Ranking nanobody variants against indole-3-glycerol phosphate synthase

The target is indole-3-glycerol phosphate synthase from Clostridia: MILDEIVKAKRPQLELEKQNMPLTKIIEECSGKVTRDFKKVLGKEEISIIAEIKKASPSKGIIVEDFDPVGIAKIYESIDIDAVSVLTEKNFFKGSDKYISKVKGVNSKPILRKDFIIDTYQIYQSKFIGADAILLITAILKDKLKDYYNLAQSIGLQCLVEVHDEEELEIALEAGCSIVGINNRNLKDFTEDLKNTERIIKKIPEKVLVVSESAIKAPEDIRYLKELGVNAVLIGETFMRNIKDEYKLRDFIKQSKF

The starting nanobody, numbered sequentially along its chain, is: EVQLLESGGGEVQPGGSLRLSCAASGFTLSTVDMSWYRQAPGKQREWVSHITKGGGTAYAESVKGRFTISRDNAKNTLYLQMSSLRAEDTAVYYCARINIVNLLITLVWGQGTLVTVKP

Modelled complex:
Amino acid sequence: MILDEIVKAKRPQLELEKQNMPLTKIIEECSGKVTRDFKKVLGKEEISIIAEIKKASPSKGIIVEDFDPVGIAKIYESIDIDAVSVLTEKNFFKGSDKYISKVKGVNSKPILRKDFIIDTYQIYQSKFIGADAILLITAILKDKLKDYYNLAQSIGLQCLVEVHDEEELEIALEAGCSIVGINNRNLKDFTEDLKNTERIIKKIPEKVLVVSESAIKAPEDIRYLKELGVNAVLIGETFMRNIKDEYKLRDFIKQSKF
Amino acid sequence: EVQLLESGGGEVQPGGSLRLSCAASGFTLSTVDMSWYRQAPGKQREWVSHITKGGGTAYAESVKGRFTISRDNAKNTLYLQMSSLRAEDTAVYYCARINIVNLLITLVWGQGTLVTVKP
């Protein structure tokens, strides 16, 4: 399964990161950093859009050949999106931790760090590099989810807690998570189905904000998700493939936010 | 009771050397990660160097090649050997150890030792 491969590759990378940027260096700087309110921008009556900055993915390969995360962040600042998701995973997504501060320098929206958190060091690292929110993947963390969630909250980071099925949802709800991401992509075979959101959202209390991730290709998909009670959508590939056509992006957003 | 006591500060001319000491009590120094910080007048405290429990070291770019962190396990003492000192190295230097409670990481600080590099 691709998730296991990503986690396996992350472990030795993380040990090098700890050596080059030790906790003894990070901890003092984290206490002084202020975050933008990720949860607040997702709680609106109209659908919220989390626009992703992503060069590549395991299922799609290279999406953007001439990748300019600062240029993309400037485009996202000029259009009606609510938050920015930045891939920082190096090997499978061709991301970088350095993108967070660069994006934050030209974009005023809350920044979600999209990476694979497997160690509490990464929670402190996320705050240090300037993220406002982090991704916690229930399939990775399992029984550790609650402790990681509580740690993130304790240092002022908000969390998007990703689930793929009802079993993972129960773990997330028992941990007290307030923002749940439903991933519509099957991690075993990469098939995509928006109905996964329909199946899972029925079990989510109204007070929990719901983000639908993956498989969003057209404004009609967003209308369907909003009718189910989804608060926000996370859009990557669709925006990345059209990033050079700002008119098309604005039209997409206009049709989505009625 | 965990205590850290810095010593070895003083006045020095540019280009000079000093060795700072941090005597640790209430724990075994080699079992935790240790660091040096400094705070110049009117500035925030900044990280200078660290040594891991396994002996790995790292340095801030501003001091790399001029400062050396080390420890003496028999004396339970951390050291910072400073050479080629510059005016911008004037600061109170603090020894710090990592403290972990319920996954939350904090630092335990010494009282500091003043280093003054004359202009």
């Amino acid at each position: 399964m691709i998730l296991d491969e990503i986690v396996k590759a992350k472990r030795p990378q993380l040990e090098l990161e700890k050596q080059n940027m030790p906790l003894t260096k990070i901890i003092e700087e984290c206490s002084g950093k202020v975050t933008r309110d990720f949860k607040k921008v997702l709680g609106k009556e109209e659908i919220s859009i989390i626009a992703e900055i992503k060069k590549a993915s395991p299922s799609k390969g290279i999406i953007v050949e001439d990748f300019d995360p600062v240029g993309i962040a400037k485009i996202y600042e000029s259009i009606d999106i609510d938050a920015v998701s930045v891939l920082t995973e190096k090997n499978f997504f061709k991301g970088s931790d350095k993108y967070i501060s660069k994006v934050k320098g030209v974009n005023s929206k809350p920044i979600l760090r999209k990476d694979f958190i497997i160690d509490t060091y990464q929670i402190y690292q996320s705050k240090f590099i300037g993220a406002d929110a982090i991704l916690l993947i229930t399939a990775i963390l399992k029984d550790k989810l609650k402790d990681y969630y509580n740690l993130a909250q304790s240092i002022g980071l908000q969390c998007l807690v990703e689930v793929h099925d009802e079993e993972e949802l129960e773990i997330a709800l028992e941990a007290g998570c307030s923002i749940v991401g439903i991933n519509n992509r099957n991690l075993k075979d990469f098939t995509e189905d928006l109905k996964n959101t329909e199946r899972i959202i029925k079990k989510i209390p109204e007070k929990v904000l719901v983000v639908s991730e993956s498989a969003i290709k057209a404004p009609e998909d967003i209308r369907y998700l909003k009718e189910l009670g989804v608060n926000a959508v996370l859009i990557g590939e669709t925006f990345m493939r059209n990033i050079k056509d700002e008119y098309k992006l604005r039209d997409f957003i206009k049709q989505s936010k009625f | 009771e965990v205590q850290l006591l810095e010593s070895g500060g003083g006045e020095v001319q540019p280009g000079g050397s000093l060795r700072l000491s941090c005597a640790a009590s209430g724990f075994t120094l080699s079992t935790v990660d240790m660091s040096w910080y400094r705070q110049a007048p009117g500035k925030q405290r900044e990280w200078v160097s660290h040594i891991t429990k396994g002996g790995g070291t790292a340095y801030a770019e501003s001091v790399k090649g001029r400062f050396t962190i080390s420890r003496d396990n028999a004396k339970n003492t951390l050291y910072l050997q400073m050479s080629s000192l510059r005016a911008e190295d004037t600061a109170v230097y603090y020894c710090a150890r990592i403290n972990i409670v319920n996954l939350l990481i904090t630092l335990v600080w010494g009282q500091g030792t003043l280093v003054t590099v004359k202009p």

Every structure and every effect on binding described here is a computed prediction, not a measurement.

Would you keep or drop a variant with A58Y in the binder's CDR2? Prediction: Drop it; modelled binding suffers. Neither the alanine nor the tyrosine version is placed reliably on the target, so contacts cannot tell us why.

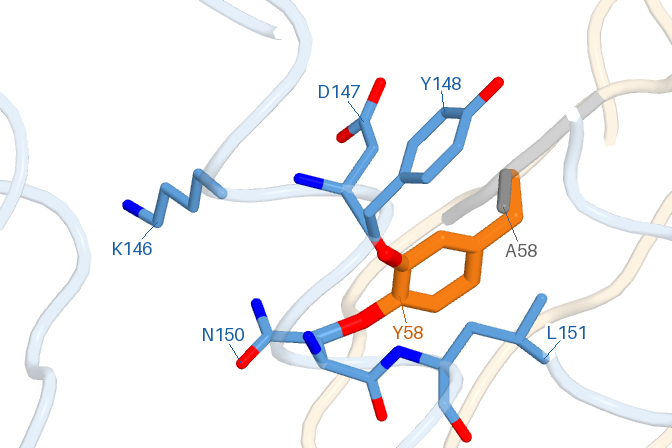
A58Y near target Asp147, Tyr148 and Leu151, with the old binder laid onto the new pose, the old side chain gray, the new one orange and target residues blue. Only one of the repeated predictions is pictured each time, with dashes for its possible hydrogen bonds; some don't hold up in repeat predictions, and the text doesn't count them.

Is binding preserved with I105N, in CDR3? Prediction: No, it is expected to fall. A polar amide replaces a branched hydrocarbon, and the binder's position is uncertain with either.

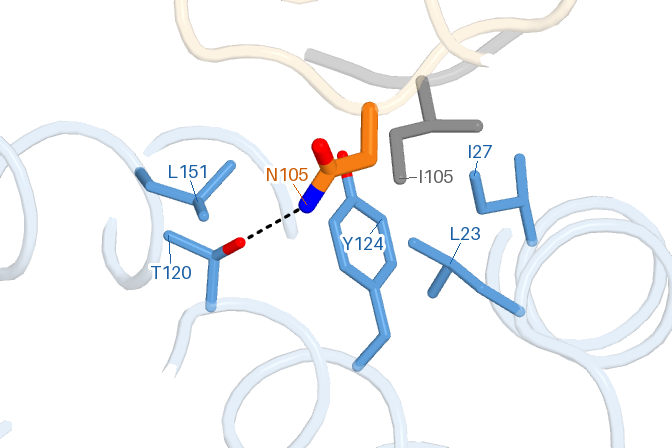
I105N beside target Leu23, Ile27 and Tyr124.

If L103R, also in CDR3, were the only difference from the starting design, would binding remain the same? Prediction: No, computed binding decreases. Arginine adds length and positive charge, but without a trustworthy complex we cannot say what it meets.

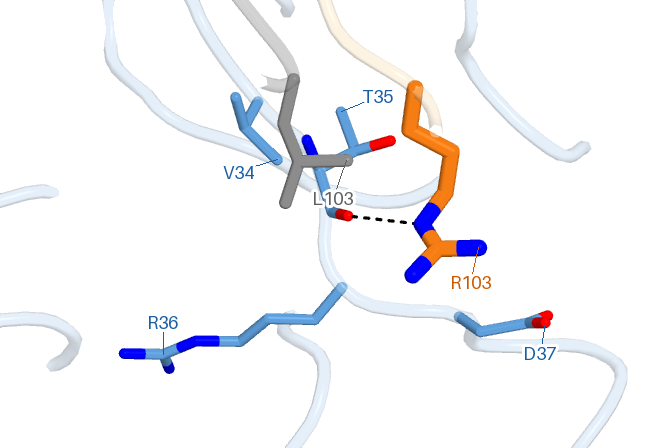
L103R near target Thr35, Arg36 and Asp37, with the old binder laid onto the new pose.

How should H50W, in CDR2, rank against the starting design? Prediction: Below it in modelled binding. The larger ring leaves the docking as unsettled as before, so no particular contact can be blamed.

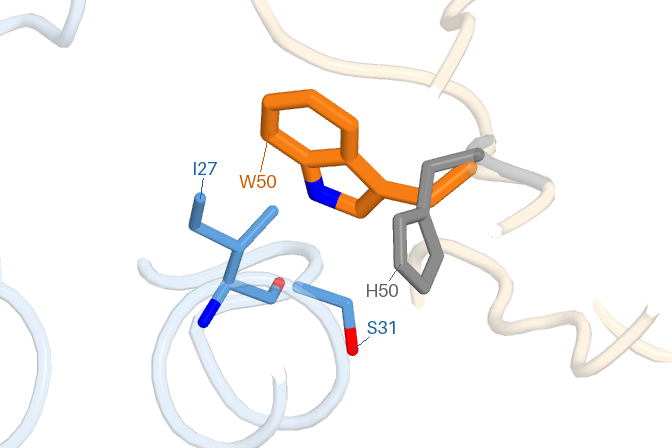
H50W near target Ile27 and Ser31, with the old binder laid onto the new pose.

Would you keep or drop I98D, in CDR3? Prediction: Drop it; binding is expected to weaken. A hydrophobic side chain becomes a charged one, again with no dependable placement. The starting sequence remains the best design so far.

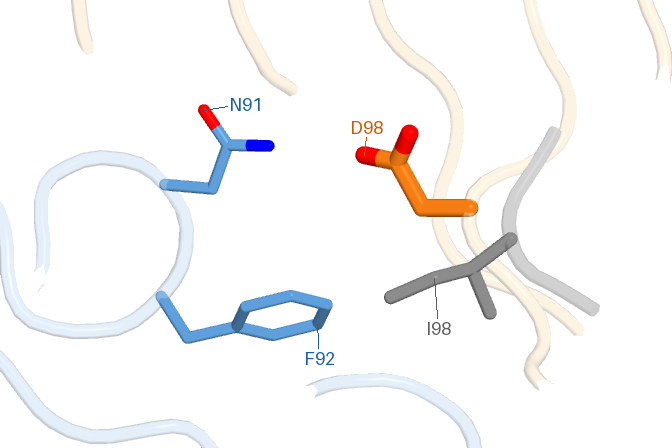
I98D near target Asn91 and Phe92, with the old binder laid onto the new pose.

Is binding preserved with I105A, in CDR3? Prediction: Preserved and greatly improved in the model, so we carry this mutation forward. The previously unsettled binder now takes a well-defined position. Its Ala105 rests against target Ile27 and Tyr124, and its backbone hydrogen-bonds to Tyr124.

Since asparagine did worse here, simply removing isoleucine is not enough. A plausible reading is that this spot needs something very small and nonpolar, which lets the loop's backbone approach the target's helices.

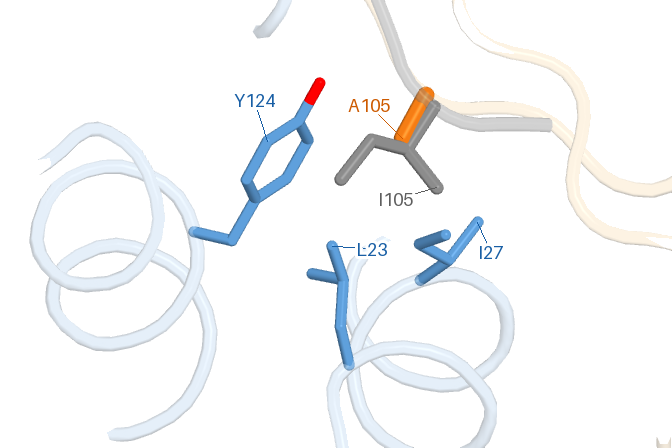
I105A beside target Leu23, Ile27 and Tyr124.

If I98L were the only difference from the best design so far, would binding remain the same? Prediction: No, computed binding increases, and Leu98 joins Ala105 in the design. Isoleucine touched target Leu23, Thr24 and Ile27, while leucine touches Leu23 and Thr24. The contacts alone do not explain the gain. The two side chains have the same size but branch differently, so leucine may simply fit this helix more comfortably.

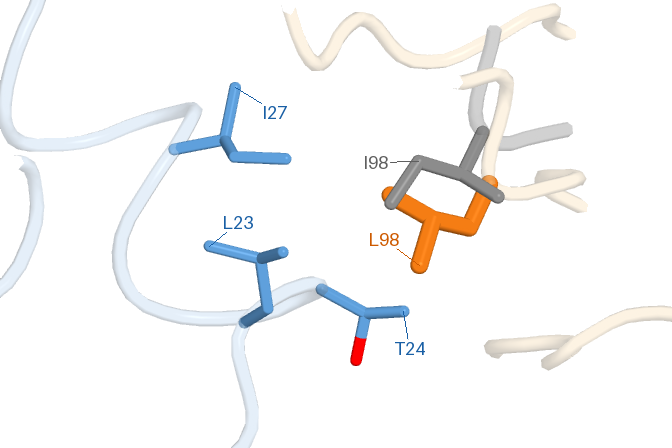
I98L beside target Leu23, Thr24 and Ile27.

How should L29V, in CDR1, rank against the best design so far? Prediction: About level in modelled binding, so Leu29 stays. Neither side chain has a lasting contact with the target. Elsewhere, a hydrogen bond from binder Trp47 to target Thr24 disappears at no evident cost.

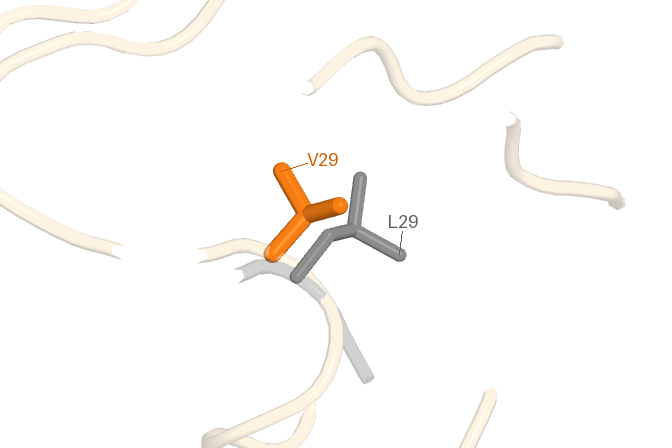
L29V, with no target residue near enough to draw.

Would you keep or drop N99L, in CDR3? Prediction: Either way; expected binding hardly shifts, and we stay with Asn99. Although it neighbours binder Leu98, this position does not steadily engage the target as asparagine or as leucine. The added hydrophobic surface presumably has nothing to meet.

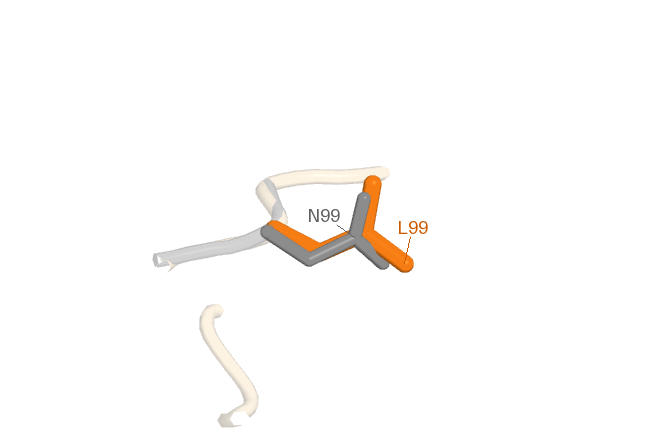
N99L, with no target residue near enough to draw.

Is binding preserved with L98Y? Prediction: No, modelled binding is sharply reduced, and Leu98 stays. Leucine lay against target Leu23 and Thr24, whereas with tyrosine the binder no longer docks reliably. The ring and its hydroxyl are probably too bulky for the space. Together with the aspartate and isoleucine rounds, this suggests a preference for a medium-sized aliphatic side chain.

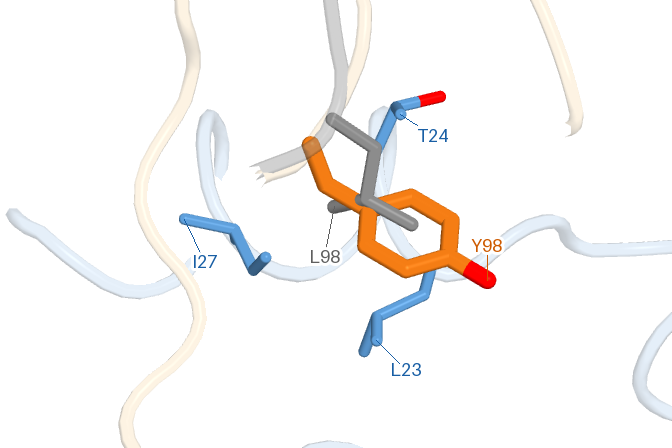
L98Y beside target Leu23, Thr24 and Ile27.

If L107P, in CDR3, were the only change, would binding remain the same? Prediction: No, computed binding falls steeply, so we retain Leu107. Leucine only grazes target Thr24 and Glu28, yet proline leaves the whole complex uncertain. Such light contacts seem unlikely to account for that. Proline restricts the backbone and lacks an amide hydrogen, so it may distort the loop that presents binder Leu98 and Ala105.

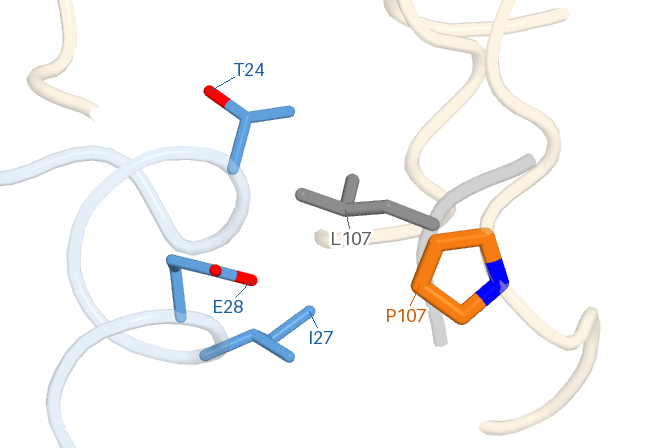
L107P near target Thr24, Ile27 and Glu28, with the variant laid onto the earlier design's pose.

How should L103N rank against the best design so far? Prediction: Roughly level in expected binding, and Leu103 stays. Leucine lies against target Thr120 and Asp147, with a backbone hydrogen bond to Tyr124. Asparagine gives up Asp147 but keeps Thr120 and the hydrogen bond, which suggests that this side chain need not be hydrophobic.

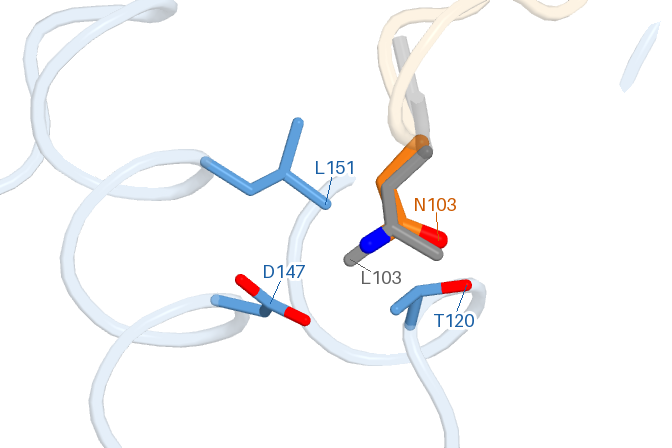
L103N beside target Thr120, Asp147 and Leu151.

Would you keep or drop A58N? Prediction: Either way; modelled binding is about the same, so Ala58 remains. Alanine brushes target Gln19 and Pro22, while asparagine hydrogen-bonds to the backbone of Gln19. An amide must give up bonds to water to make such a contact, which may be why it brings no net gain.

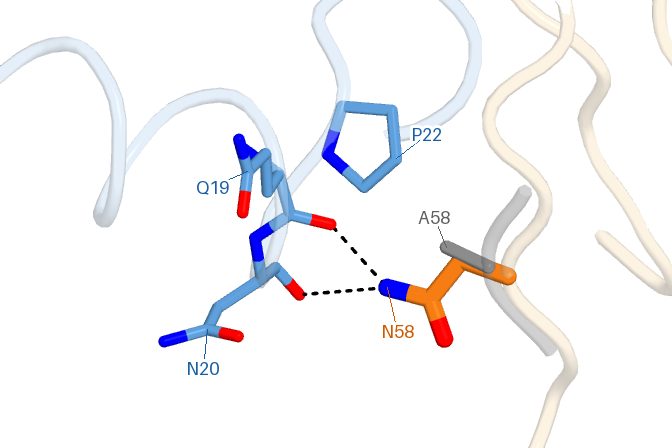
A58N beside target Gln19, Asn20 and Pro22.

Is binding preserved with L103V? Prediction: Yes, computed binding is essentially preserved, and we continue with Leu103. Valine keeps the contacts with target Thr120 and Asp147 and adds Leu151, but the backbone hydrogen bond to Tyr124 is lost. The changes may offset each other, or neither may matter much.

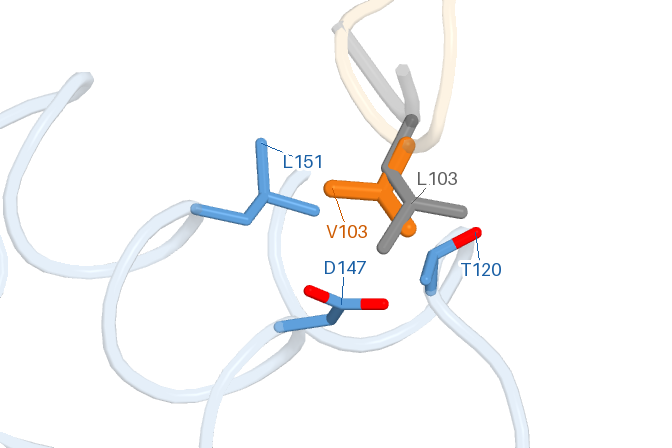
L103V beside target Thr120, Asp147 and Leu151.

If V32T, in CDR1, were the only change, would binding remain the same? Prediction: Yes, it is expected to stay about the same, and Val32 is retained. Threonine trades a methyl for a hydroxyl within a similar shape, and neither residue consistently reaches the target.

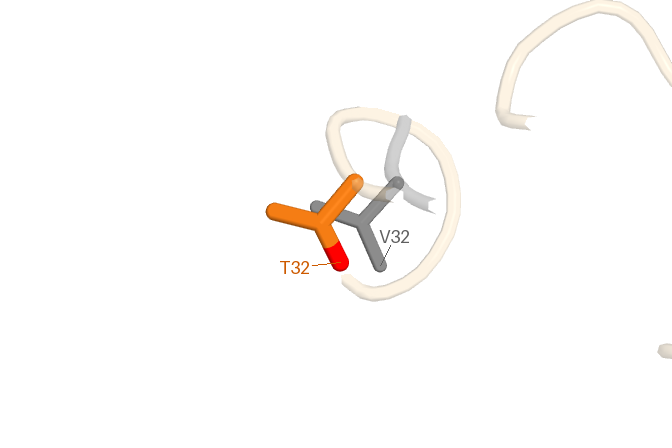
V32T, with no target residue near enough to draw.

How should T52S, in CDR2, rank against the best design so far? Prediction: Above it in modelled binding, so Ser52 is carried forward. Neither threonine nor serine holds a steady contact with the target, and the differences appear elsewhere. Binder Ala58 now settles against target Pro22 and binder Leu107 against target Ile27, while the hydrogen bond from binder Trp47 to target Thr24 is lost. Removing a methyl group may let the binder seat itself a little differently.

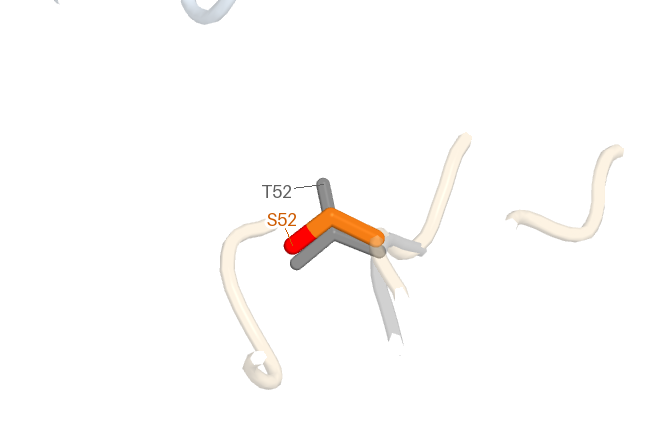
T52S, with no target residue near enough to draw.

Would you keep or drop A58F? Prediction: Drop it; computed binding suffers. Alanine rested on target Pro22, and phenylalanine reaches both Pro22 and Gln19, but binder Leu107 loses its contact with target Ile27. The ring may gain local contact by nudging the rest of the interface out of place. That would fit the tolerance for the smaller asparagine and the setback with tyrosine, though tyrosine was tried before the binder had a reliable position.

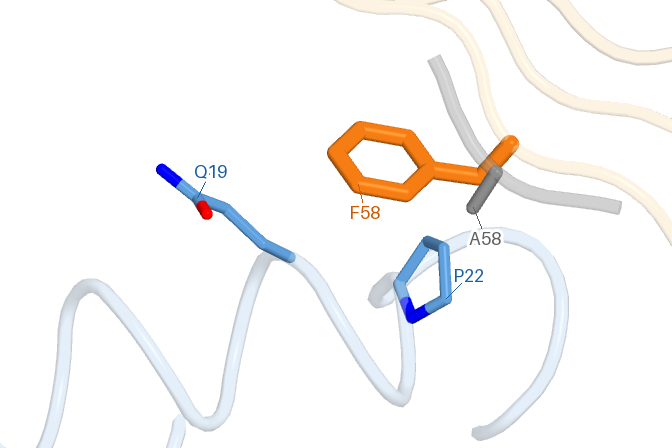
A58F beside target Gln19 and Pro22.

The best design overall combines T52S, I98L and I105A, and is predicted to bind far better than the start: EVQLLESGGGEVQPGGSLRLSCAASGFTLSTVDMSWYRQAPGKQREWVSHISKGGGTAYAESVKGRFTISRDNAKNTLYLQMSSLRAEDTAVYYCARLNIVNLLATLVWGQGTLVTVKP

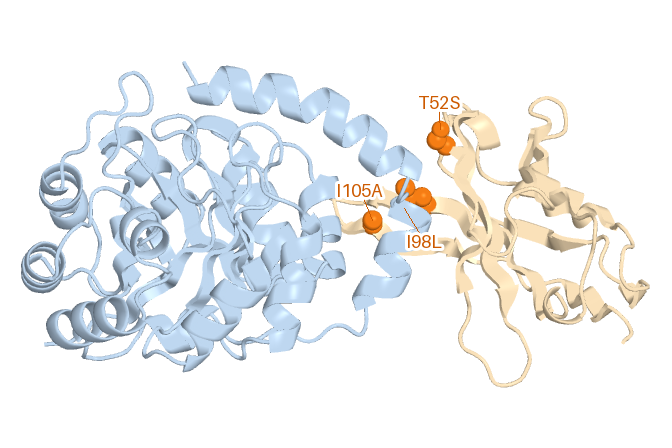
The whole final complex, with the target pale blue, the binder pale orange and the side chains changed by T52S, I98L and I105A as orange spheres.

So what does this target want from a binder? The predictions favor a close fit to its mostly helical stretch from Pro22 to Glu28 and to nearby Tyr124. In the binder's CDR3, they favor a tiny alanine at 105, which touches target Leu23, Ile27 and Tyr124 and hydrogen-bonds to Tyr124 through its backbone. They also favor leucine at 98, against target Leu23, and keeping leucine at 107, against Thr24 and Ile27. Binder position 103, by target Thr120 and Asp147, is more forgiving and accepts leucine, valine or asparagine. In CDR2, small residues do well: alanine at 58 against target Pro22, and serine at 52, apparently acting indirectly.

Other binder residues complete the modelled interface. His50 touches target Pro22 and Thr24 and hydrogen-bonds to the latter, which binder Ser35 also contacts. From the framework, Tyr37 hydrogen-bonds to the backbone of target Thr24 and joins Trp109 against target Glu28, while Trp47 lies on target Pro22 and Lys25. Of these binder residues only His50 was varied, so the best side chains there remain an open question.

The predictions argue against aromatic bulk at binder positions 58 and 98, isoleucine or asparagine at 105, and proline at 107. With less structural support, they also discourage tryptophan at 50, aspartate at 98 and arginine at 103. Overall, they favor modest side chains that let the surfaces sit together, and an added contact or hydrogen bond does not by itself improve predicted binding.